# Substitutions in a nanobody modelled against a YdhG-like domain-containing protein

A strand tyrosine, touched by neighbouring aromatic rings of the starting nanobody, marked the binding site on the target, a YdhG-like domain-containing protein. All structures and binding effects described here came from computation, not experiment.

Target sequence: MYEQKTRENDKSVEEFIENVDSPKKRQDAYRLIEIFEDTSRYKAKMWGESIIGFGSYHYKYKTGHEGDAPLVGFSPRKAKISLYFATGDTQRGELLERFGKHTAGKACVYINKLADVDEEVLRELILQSIRFLRNTYPES

Starting nanobody: QVQLVESGGGLVQAGGSLRLSCAASGSDFFALVMGWYRQAPGKQRELVAAINFFDLADYADSVKGRFTLSRDNAKNTVYLQMNSLKPEDTAVYYCNVHNGNSYWGQGTQVTVSS

Predicted complex (target, then binder):
Amino acid sequence: MYEQKTRENDKSVEEFIENVDSPKKRQDAYRLIEIFEDTSRYKAKMWGESIIGFGSYHYKYKTGHEGDAPLVGFSPRKAKISLYFATGDTQRGELLERFGKHTAGKACVYINKLADVDEEVLRELILQSIRFLRNTYPES
Amino acid sequence: QVQLVESGGGLVQAGGSLRLSCAASGSDFFALVMGWYRQAPGKQRELVAAINFFDLADYADSVKGRFTLSRDNAKNTVYLQMNSLKPEDTAVYYCNVHNGNSYWGQGTQVTVSS
């Protein structure tokens, strides 16, 4: 049996953001917290050293490995802001076409600054990711 | 169908380093959790390390501080940097990924000599 050792913690989100060098990135992070909290209805929490996450879900595999992860989140990084949306369905593609300036992998979305993107589309992405994870890992 | 391509195994002396990689490919595949298991002869397969989509990693106690797991979500690839290797790390290392279903690689041999 194996349990995840890294998870949501009680470290101050505000203290983390205040250590981000760029004033513009700090301002964007606080606005992102407002959008994510309002949309998800969860309070911001630190996950690991640099992830600001909202809500949580539990996974457990046949091997006995289990753990927790946030439903959605973001991380202000040195070069970009990472947005964590765990979805790959076709609706995500349509939303990203309207999102604004970004780069995306299969799940992560990277933006330079919040002003480059549409906040209404951001809210839709948050909701879609939460629905996807709740369908994939239903609460027991 | 998801296909896993593992690389980076081999023979190394104790104290040395190896870097394993595993690339997951497939139409519309999205990896929520990726990781590595290992199995030494006569032993059960054990978790070495796993990392979720948010880069939150878990490590077996026996490898903490020596192994580092990372992932590249754009490439659906997970990397295991193995430092300060010991003979007891000798095993076949298997890549494992999850997206609601579970998939396994064919395994790559890691041998650490004294």
């Amino acid at each position: 049996m194996y349990e995840q050792k890294t998870r949501e913690n009680d470290k101050s989100v505000e203290e983390f953001i205040e250590n981000v060098d760029s004033p513009k990135k700090r301002q964007d992070a606080y606005r992102l917290i407002e959008i994510f909290e309002d949309t998800s209805r969860y309070k911001a929490k630190m996950w690991g050293e640099s992830i600001i996450g909202f809500g949580s879900y539990h996974y457990k595999y046949k091997t006995g490995h289990e753990g927790d992860a946030p439903l959605v989140g973001f991380s202000p990084r040195k070069a970009k802001i990472s947005l964590y949306f765990a979805t790959g369905d076709t609706q995500r593609g349509e939303l990203l076409e309207r999102f604004g300036k970004h780069t995306a992998g299969k799940a992560c979305v990277y933006i330079n600054k919040l002003a480059d993107v549409d906040e209404e589309v951001l809210r839709e992405l948050i909701l879609q990711s939460i629905r996807f994870l709740r369908n994939t890992y239903p609460e027991s | 169908q998801v296909q896993l391509v593992e690389s980076g195994g081999g023979l190394v002396q104790a104290g040395g380093s190896l870097r394993l990689s595993c690339a997951a490919s497939g139409s519309d595949f999205f990896a929520l959790v990726m990781g590595w298991y290992r199995q030494a002869p006569g032993k059960q397969r054990e978790l070495v390390a796993a990392i979720n989509f948010f880069d939150l990693a878990d490590y077996a106690d026996s490898v903490k501080g020596r192994f580092t797991l990372s992932r590249d979500n754009a490439k659906n690839t997970v990397y295991l940097q193995m430092n300060s290797l010991k003979p007891e790390d000798t095993a076949v290392y298997y890549c494992n990924v999850h997206n609601g279903n579970s998939y396994w690689g064919q395994g790559t041999q890691v041998t650490v000599s004294s």

Residues were numbered sequentially along each chain, not by an antibody scheme. The tyrosine was target Y84, and the rings were binder F53 and F54 in CDR2, the second complementarity-determining region. CDR1, CDR3 and the framework also met the target. Each trial made one substitution in the incumbent, the best design up to that point, and was compared with it.

Trial 1. H to T at position 98, in CDR3, was predicted to be strongly deleterious. The histidine had rested against target Y61, whereas the variant could not be placed reliably on the target. A short, branched threonine probably could not replace the contact between rings.

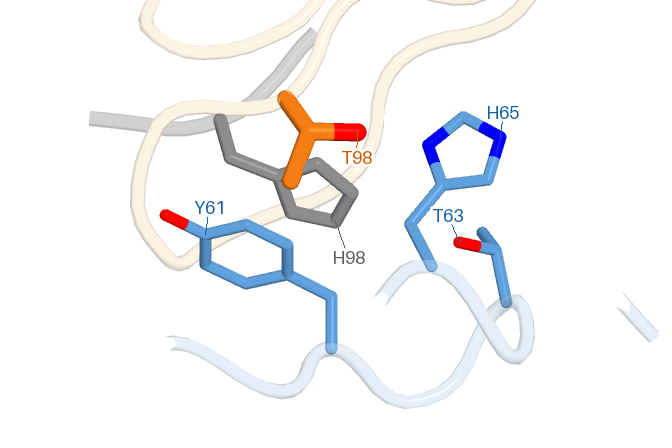
H to T at position 98, with the old side chain in gray, the new one in orange and target Y61, T63 and H65 in blue. Dashes in these pictures mark polar contacts in a single prediction; the description keeps to bonds found in a majority of the models.

Trial 2. D to I at position 58, in CDR2, gave a poorer predicted binder. The aspartate had touched target Y2 and hydrogen-bonded to Q4 and H65. Isoleucine lay against target Y2, E3 and Q4, but its nonpolar side chain could not keep those bonds, which likely explained the loss.

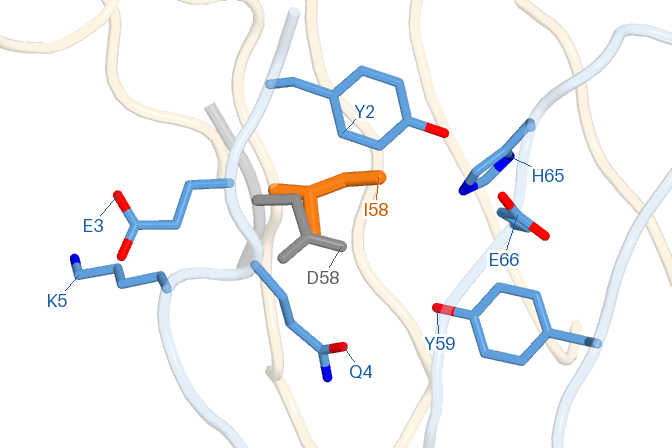
D to I at position 58, with target Y2, E3, Q4 and H65.

Trial 3. With V to K at position 33, in CDR1, computed binding went down sharply. The valine had nestled against target Y59 and Y61, and no dependable binding arrangement emerged for lysine. A long, charged side chain presumably suited this aromatic patch poorly.

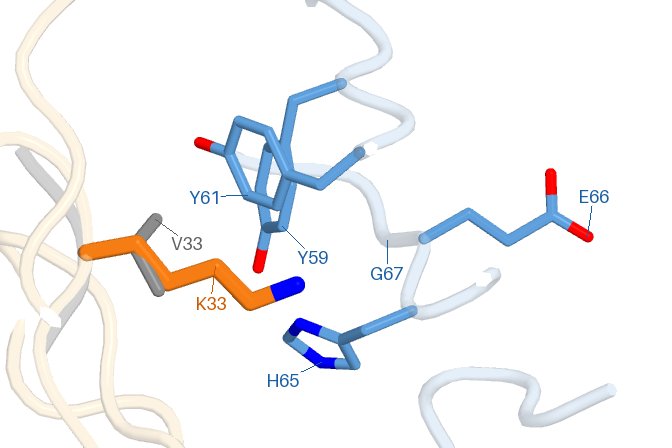
V to K at position 33, laid onto the earlier design's pose, with target Y59, Y61 and H65.

Trial 4. F to W at position 53, in CDR2, was predicted to be beneficial. Tryptophan kept the contacts with target Y84, F85, A86 and A107, gave up C108 and added a hydrogen bond to Y57. Its ring NH, which phenylalanine lacks, plausibly supplied a polar anchor while preserving aromatic packing. This variant became the incumbent.

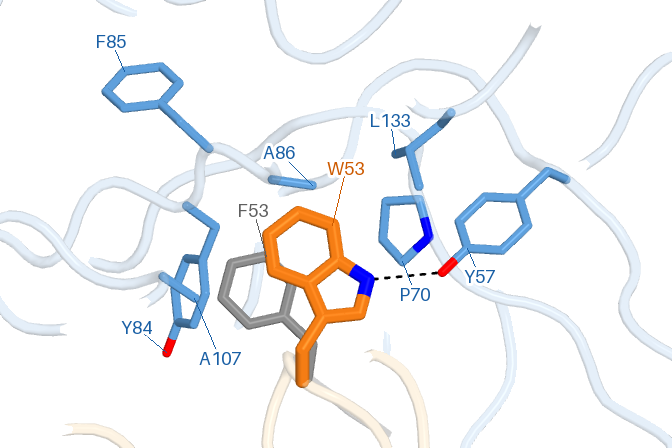
F to W at position 53, with target Y57, Y84, F85, A86 and A107.

Trial 5. F to Q at position 30, in CDR1, was predicted to be severely damaging. The phenylalanine had covered target loop residues A86, T87, K106 and A107. With glutamine, the nanobody's placement became uncertain, suggesting that these loops needed a broad nonpolar face.

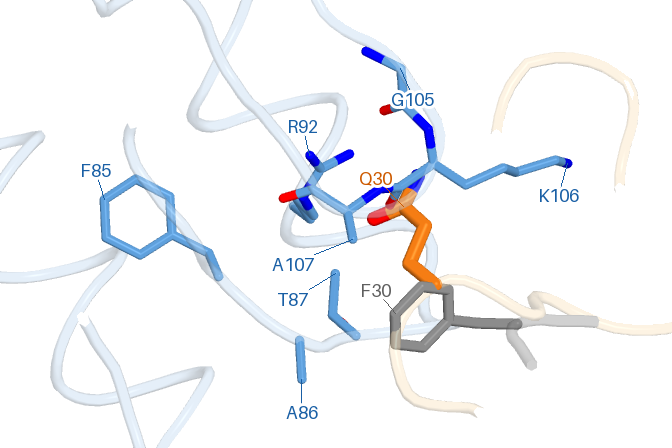
F to Q at position 30, laid onto the earlier design's pose, with target A86, T87, K106 and A107.

Trial 6. F to W at position 54, in CDR2, produced a much poorer predicted binder. Tryptophan retained target I51, P70, V72, G73 and Y84 and added A69, but the nanobody shifted. Binder L32 lost target L133 and Y137, and binder V33 lost target Y59. The pocket apparently accepted a larger ring only at the expense of packing elsewhere.

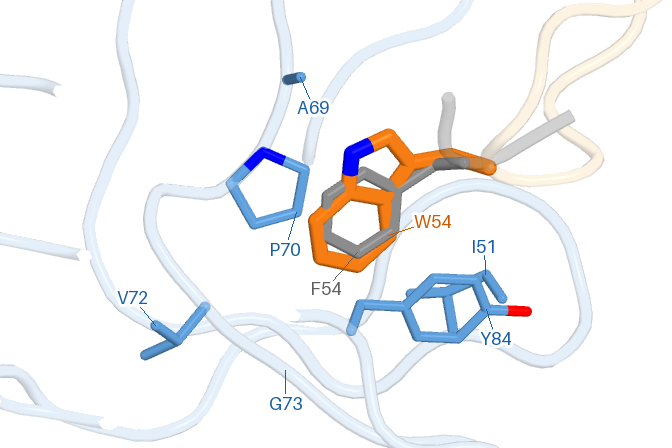
F to W at position 54, with target I51, A69, P70, V72 and Y84.

Trial 7. L to F at position 32, in CDR1, was predicted to be highly deleterious. Leucine had sat against target F132, L133 and Y137, whereas phenylalanine met Y61 in a displaced complex. Binder V33 lost its tyrosine contacts, and binder Y37 its hydrogen bond to target T63. The ring may have been too bulky for the original site.

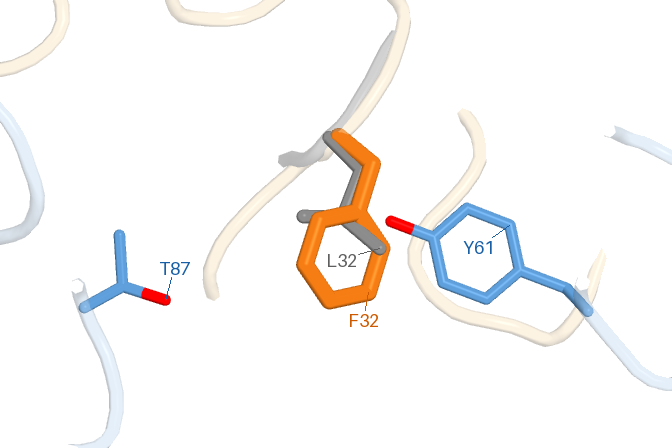
L to F at position 32, with the old binder laid onto the new pose, beside target Y61 and T87.

Trial 8. After N to S at position 52, in CDR2, computed binding went down. Asparagine had only grazed target Q4, Y59, D68 and A69, and serine grazed Q4 alone. The smaller residue may have left a gap, although such light contacts offered little explanation.

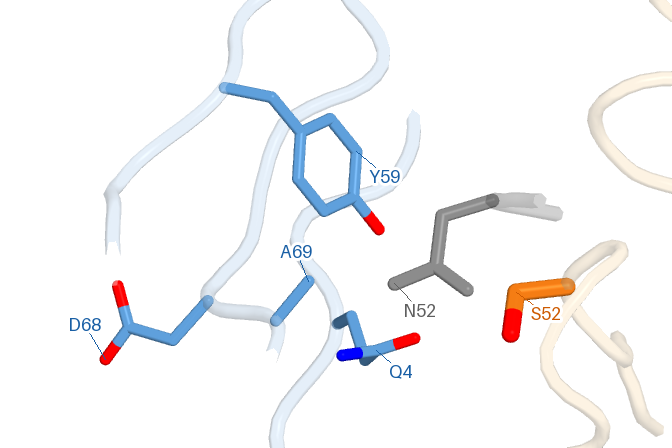
N to S at position 52, with target Q4, Y59, D68 and A69.

Trial 9. H to F at position 98 was predicted to be very damaging. Phenylalanine kept target Y61 and added H65, but binder V33 lost target Y59 and binder W104 lost target T63. Taken with the threonine result, this suggested that histidine's combination of a compact ring and polarity mattered.

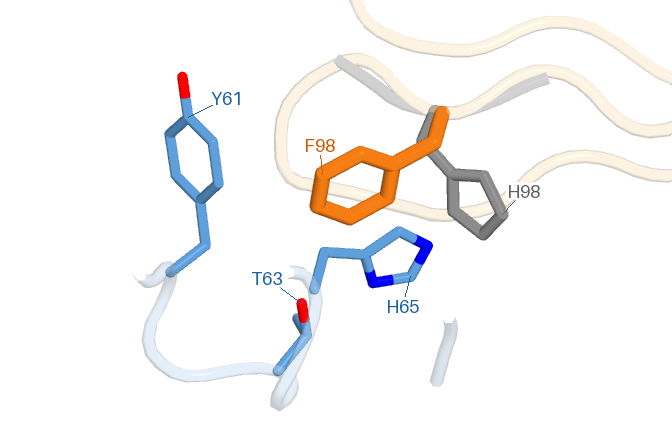
H to F at position 98, with the old binder laid onto the new pose, beside target Y61, T63 and H65.

Trial 10. A to T at position 57, in CDR2, yielded a better predicted binder. Both residues merely brushed target K5 and T6, so local contacts did not explain the gain. The effect may have been indirect: binder framework residue N73 gained contact with target G105 and hydrogen bonds to the backbone of A107 and C108. The new incumbent carried W53 and T57.

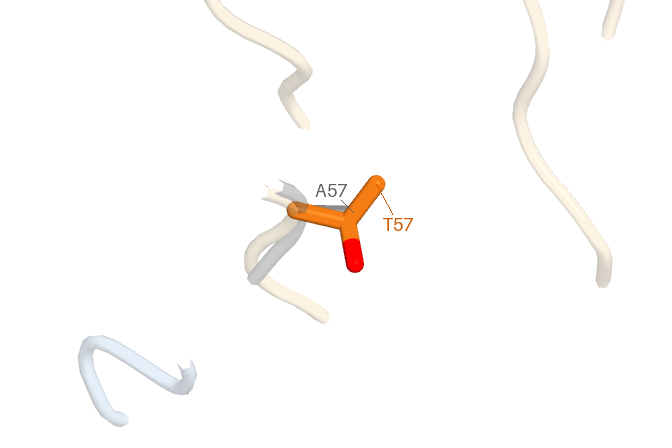
A to T at position 57, with no target residue near enough to be drawn.

Trial 11. D to L at position 58 sent computed binding steeply down. In the incumbent, aspartate hydrogen-bonded to target H65 and the backbone of K5. Leucine touched target Q4 and H65 without such bonds, again pointing to a need for polarity. Why it cost more than isoleucine was unclear.

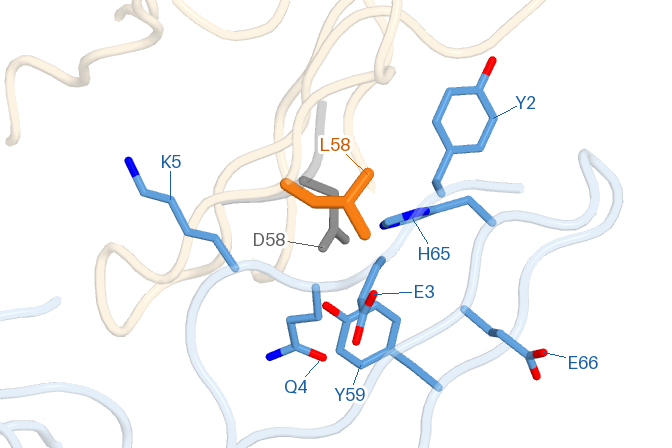
D to L at position 58, with target Y2, Q4, K5 and H65.

Trial 12. F to Y at position 54 was predicted to be strongly deleterious. Tyrosine hydrogen-bonded to the backbone of target P70 but lost V72 and G73. The nanobody moved, and binder F30, L32 and L47 each lost contacts. As with tryptophan, the pocket seemed to have no room for extra bulk.

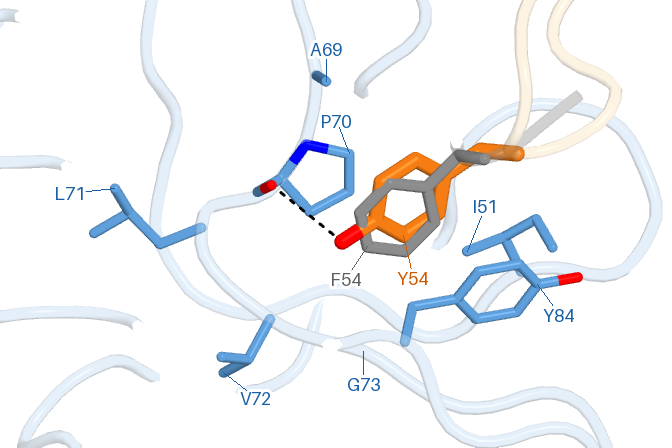
F to Y at position 54, with target I51, P70, V72, G73 and Y84.

Trial 13. F to W at position 30 made a poorer predicted binder. Tryptophan kept target A86, T87 and K106 and reached G88 and F132, but lost A107. Binder N73 also lost its hydrogen bond to that residue. The penalty was milder than for glutamine, consistent with a preference for a ring of phenylalanine's size.

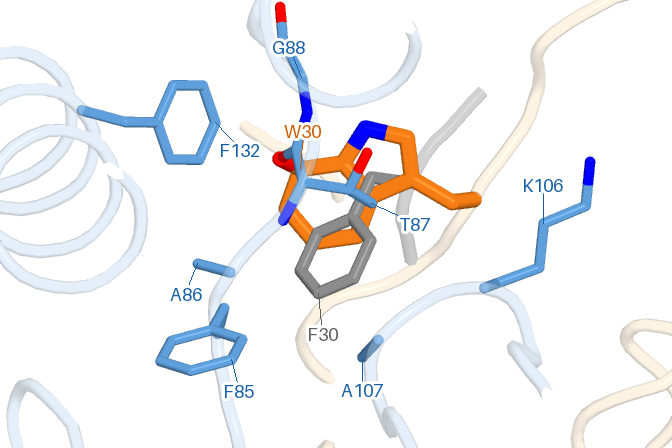
F to W at position 30, with target A86, G88, K106, A107 and F132.

Trial 14. D to A at position 58 was predicted to be damaging. Alanine only skimmed target Y2, E3, Q4 and H65, and the hydrogen bonds to K5 and H65 disappeared. Since small and large nonpolar replacements all fell short, lost hydrogen bonding was a likelier common cause than size.

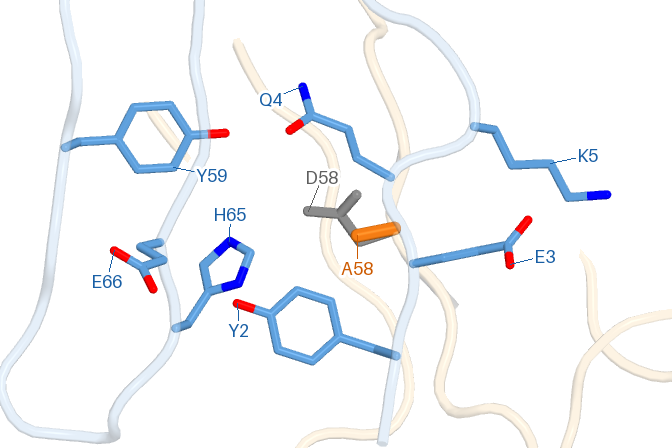
D to A at position 58, with target Y2, Q4, K5 and H65.

Trial 15. With G to N at position 100, in CDR3, computed binding went far down. Glycine had lain at the fringe of target T136 and Y137, whereas asparagine just reached T63, and binder W53 lost target A107 and L133. The faint local contacts left the cause open; glycine may have permitted a loop shape that asparagine disturbed.

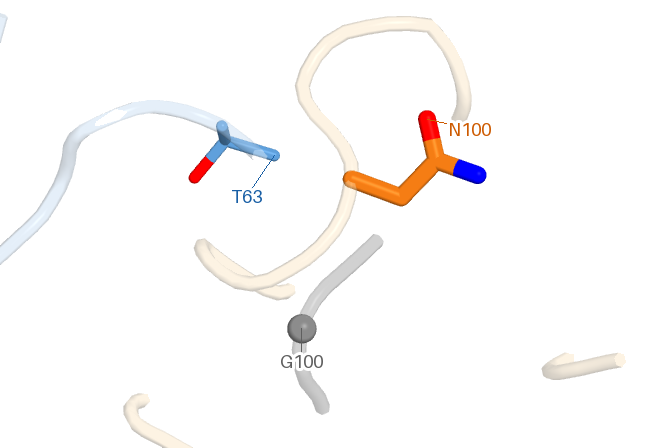
G to N at position 100, with the old binder laid onto the new pose, beside target T63.

Trial 16. L to D at position 56, in CDR2, resulted in a far poorer predicted binder. Leucine had leaned on target T6 and W47. Aspartate left W47 and hydrogen-bonded to the target backbone at K5 and T6, while binder Y37 lost its bond to target T63. The new bonds probably did not repay the lost hydrophobic contact.

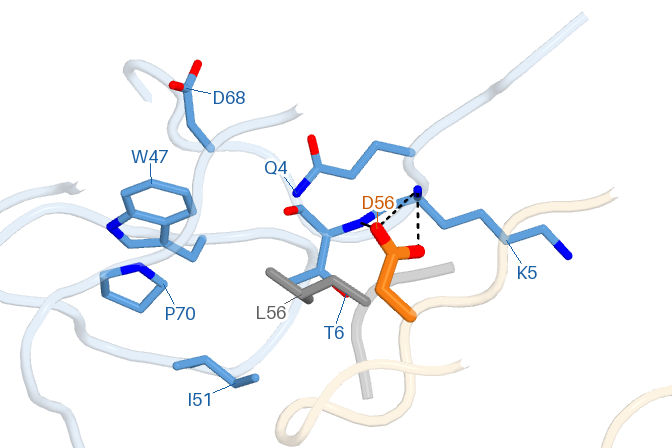
L to D at position 56, with target Q4, K5, T6 and W47.

The best design overall came from trial 10 and combined F to W at position 53 with A to T at position 57. It was a far better predicted binder than the starting nanobody, and its interface was modelled with confidence.

Final nanobody: QVQLVESGGGLVQAGGSLRLSCAASGSDFFALVMGWYRQAPGKQRELVAAINWFDLTDYADSVKGRFTLSRDNAKNTVYLQMNSLKPEDTAVYYCNVHNGNSYWGQGTQVTVSS

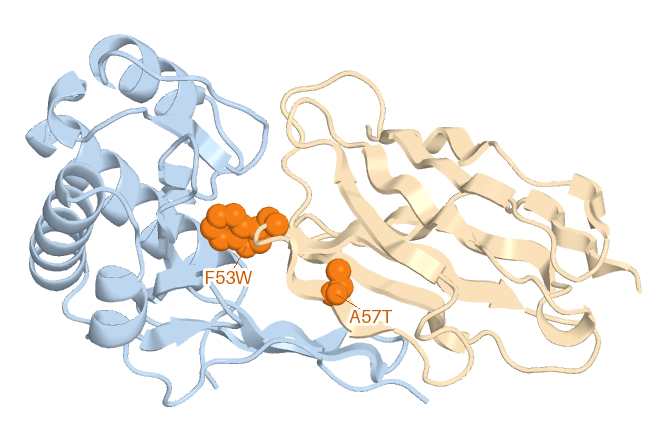
The final complex, with the target in pale blue, the binder in pale orange and the substituted side chains W53 and T57 as orange spheres.

The predictions favored a closely fitted aromatic core: binder W53 against target Y84 to A86 with a hydrogen bond to Y57, binder F54 in the pocket around target I51, P70 and V72, and binder F30 across the target loops bearing A86 and A107. Around that core they favored aliphatic side chains, with binder L32 by target F132 and Y137, binder V33 by target Y59 and Y61, and binder L56 on target W47. They also preferred a hydrogen-bonding aspartate at binder position 58 and a histidine at 98 against target Y61, along with binder N52, T57 and G100 for less evident reasons.

The changes to avoid, by these predictions, were extra bulk at binder positions 30, 32, 54 and 100, a polar replacement at 30, charge at 33 or 56, and nonpolar side chains at 58. A new local contact was usually not enough to raise computed binding when it came with losses across the rest of the interface.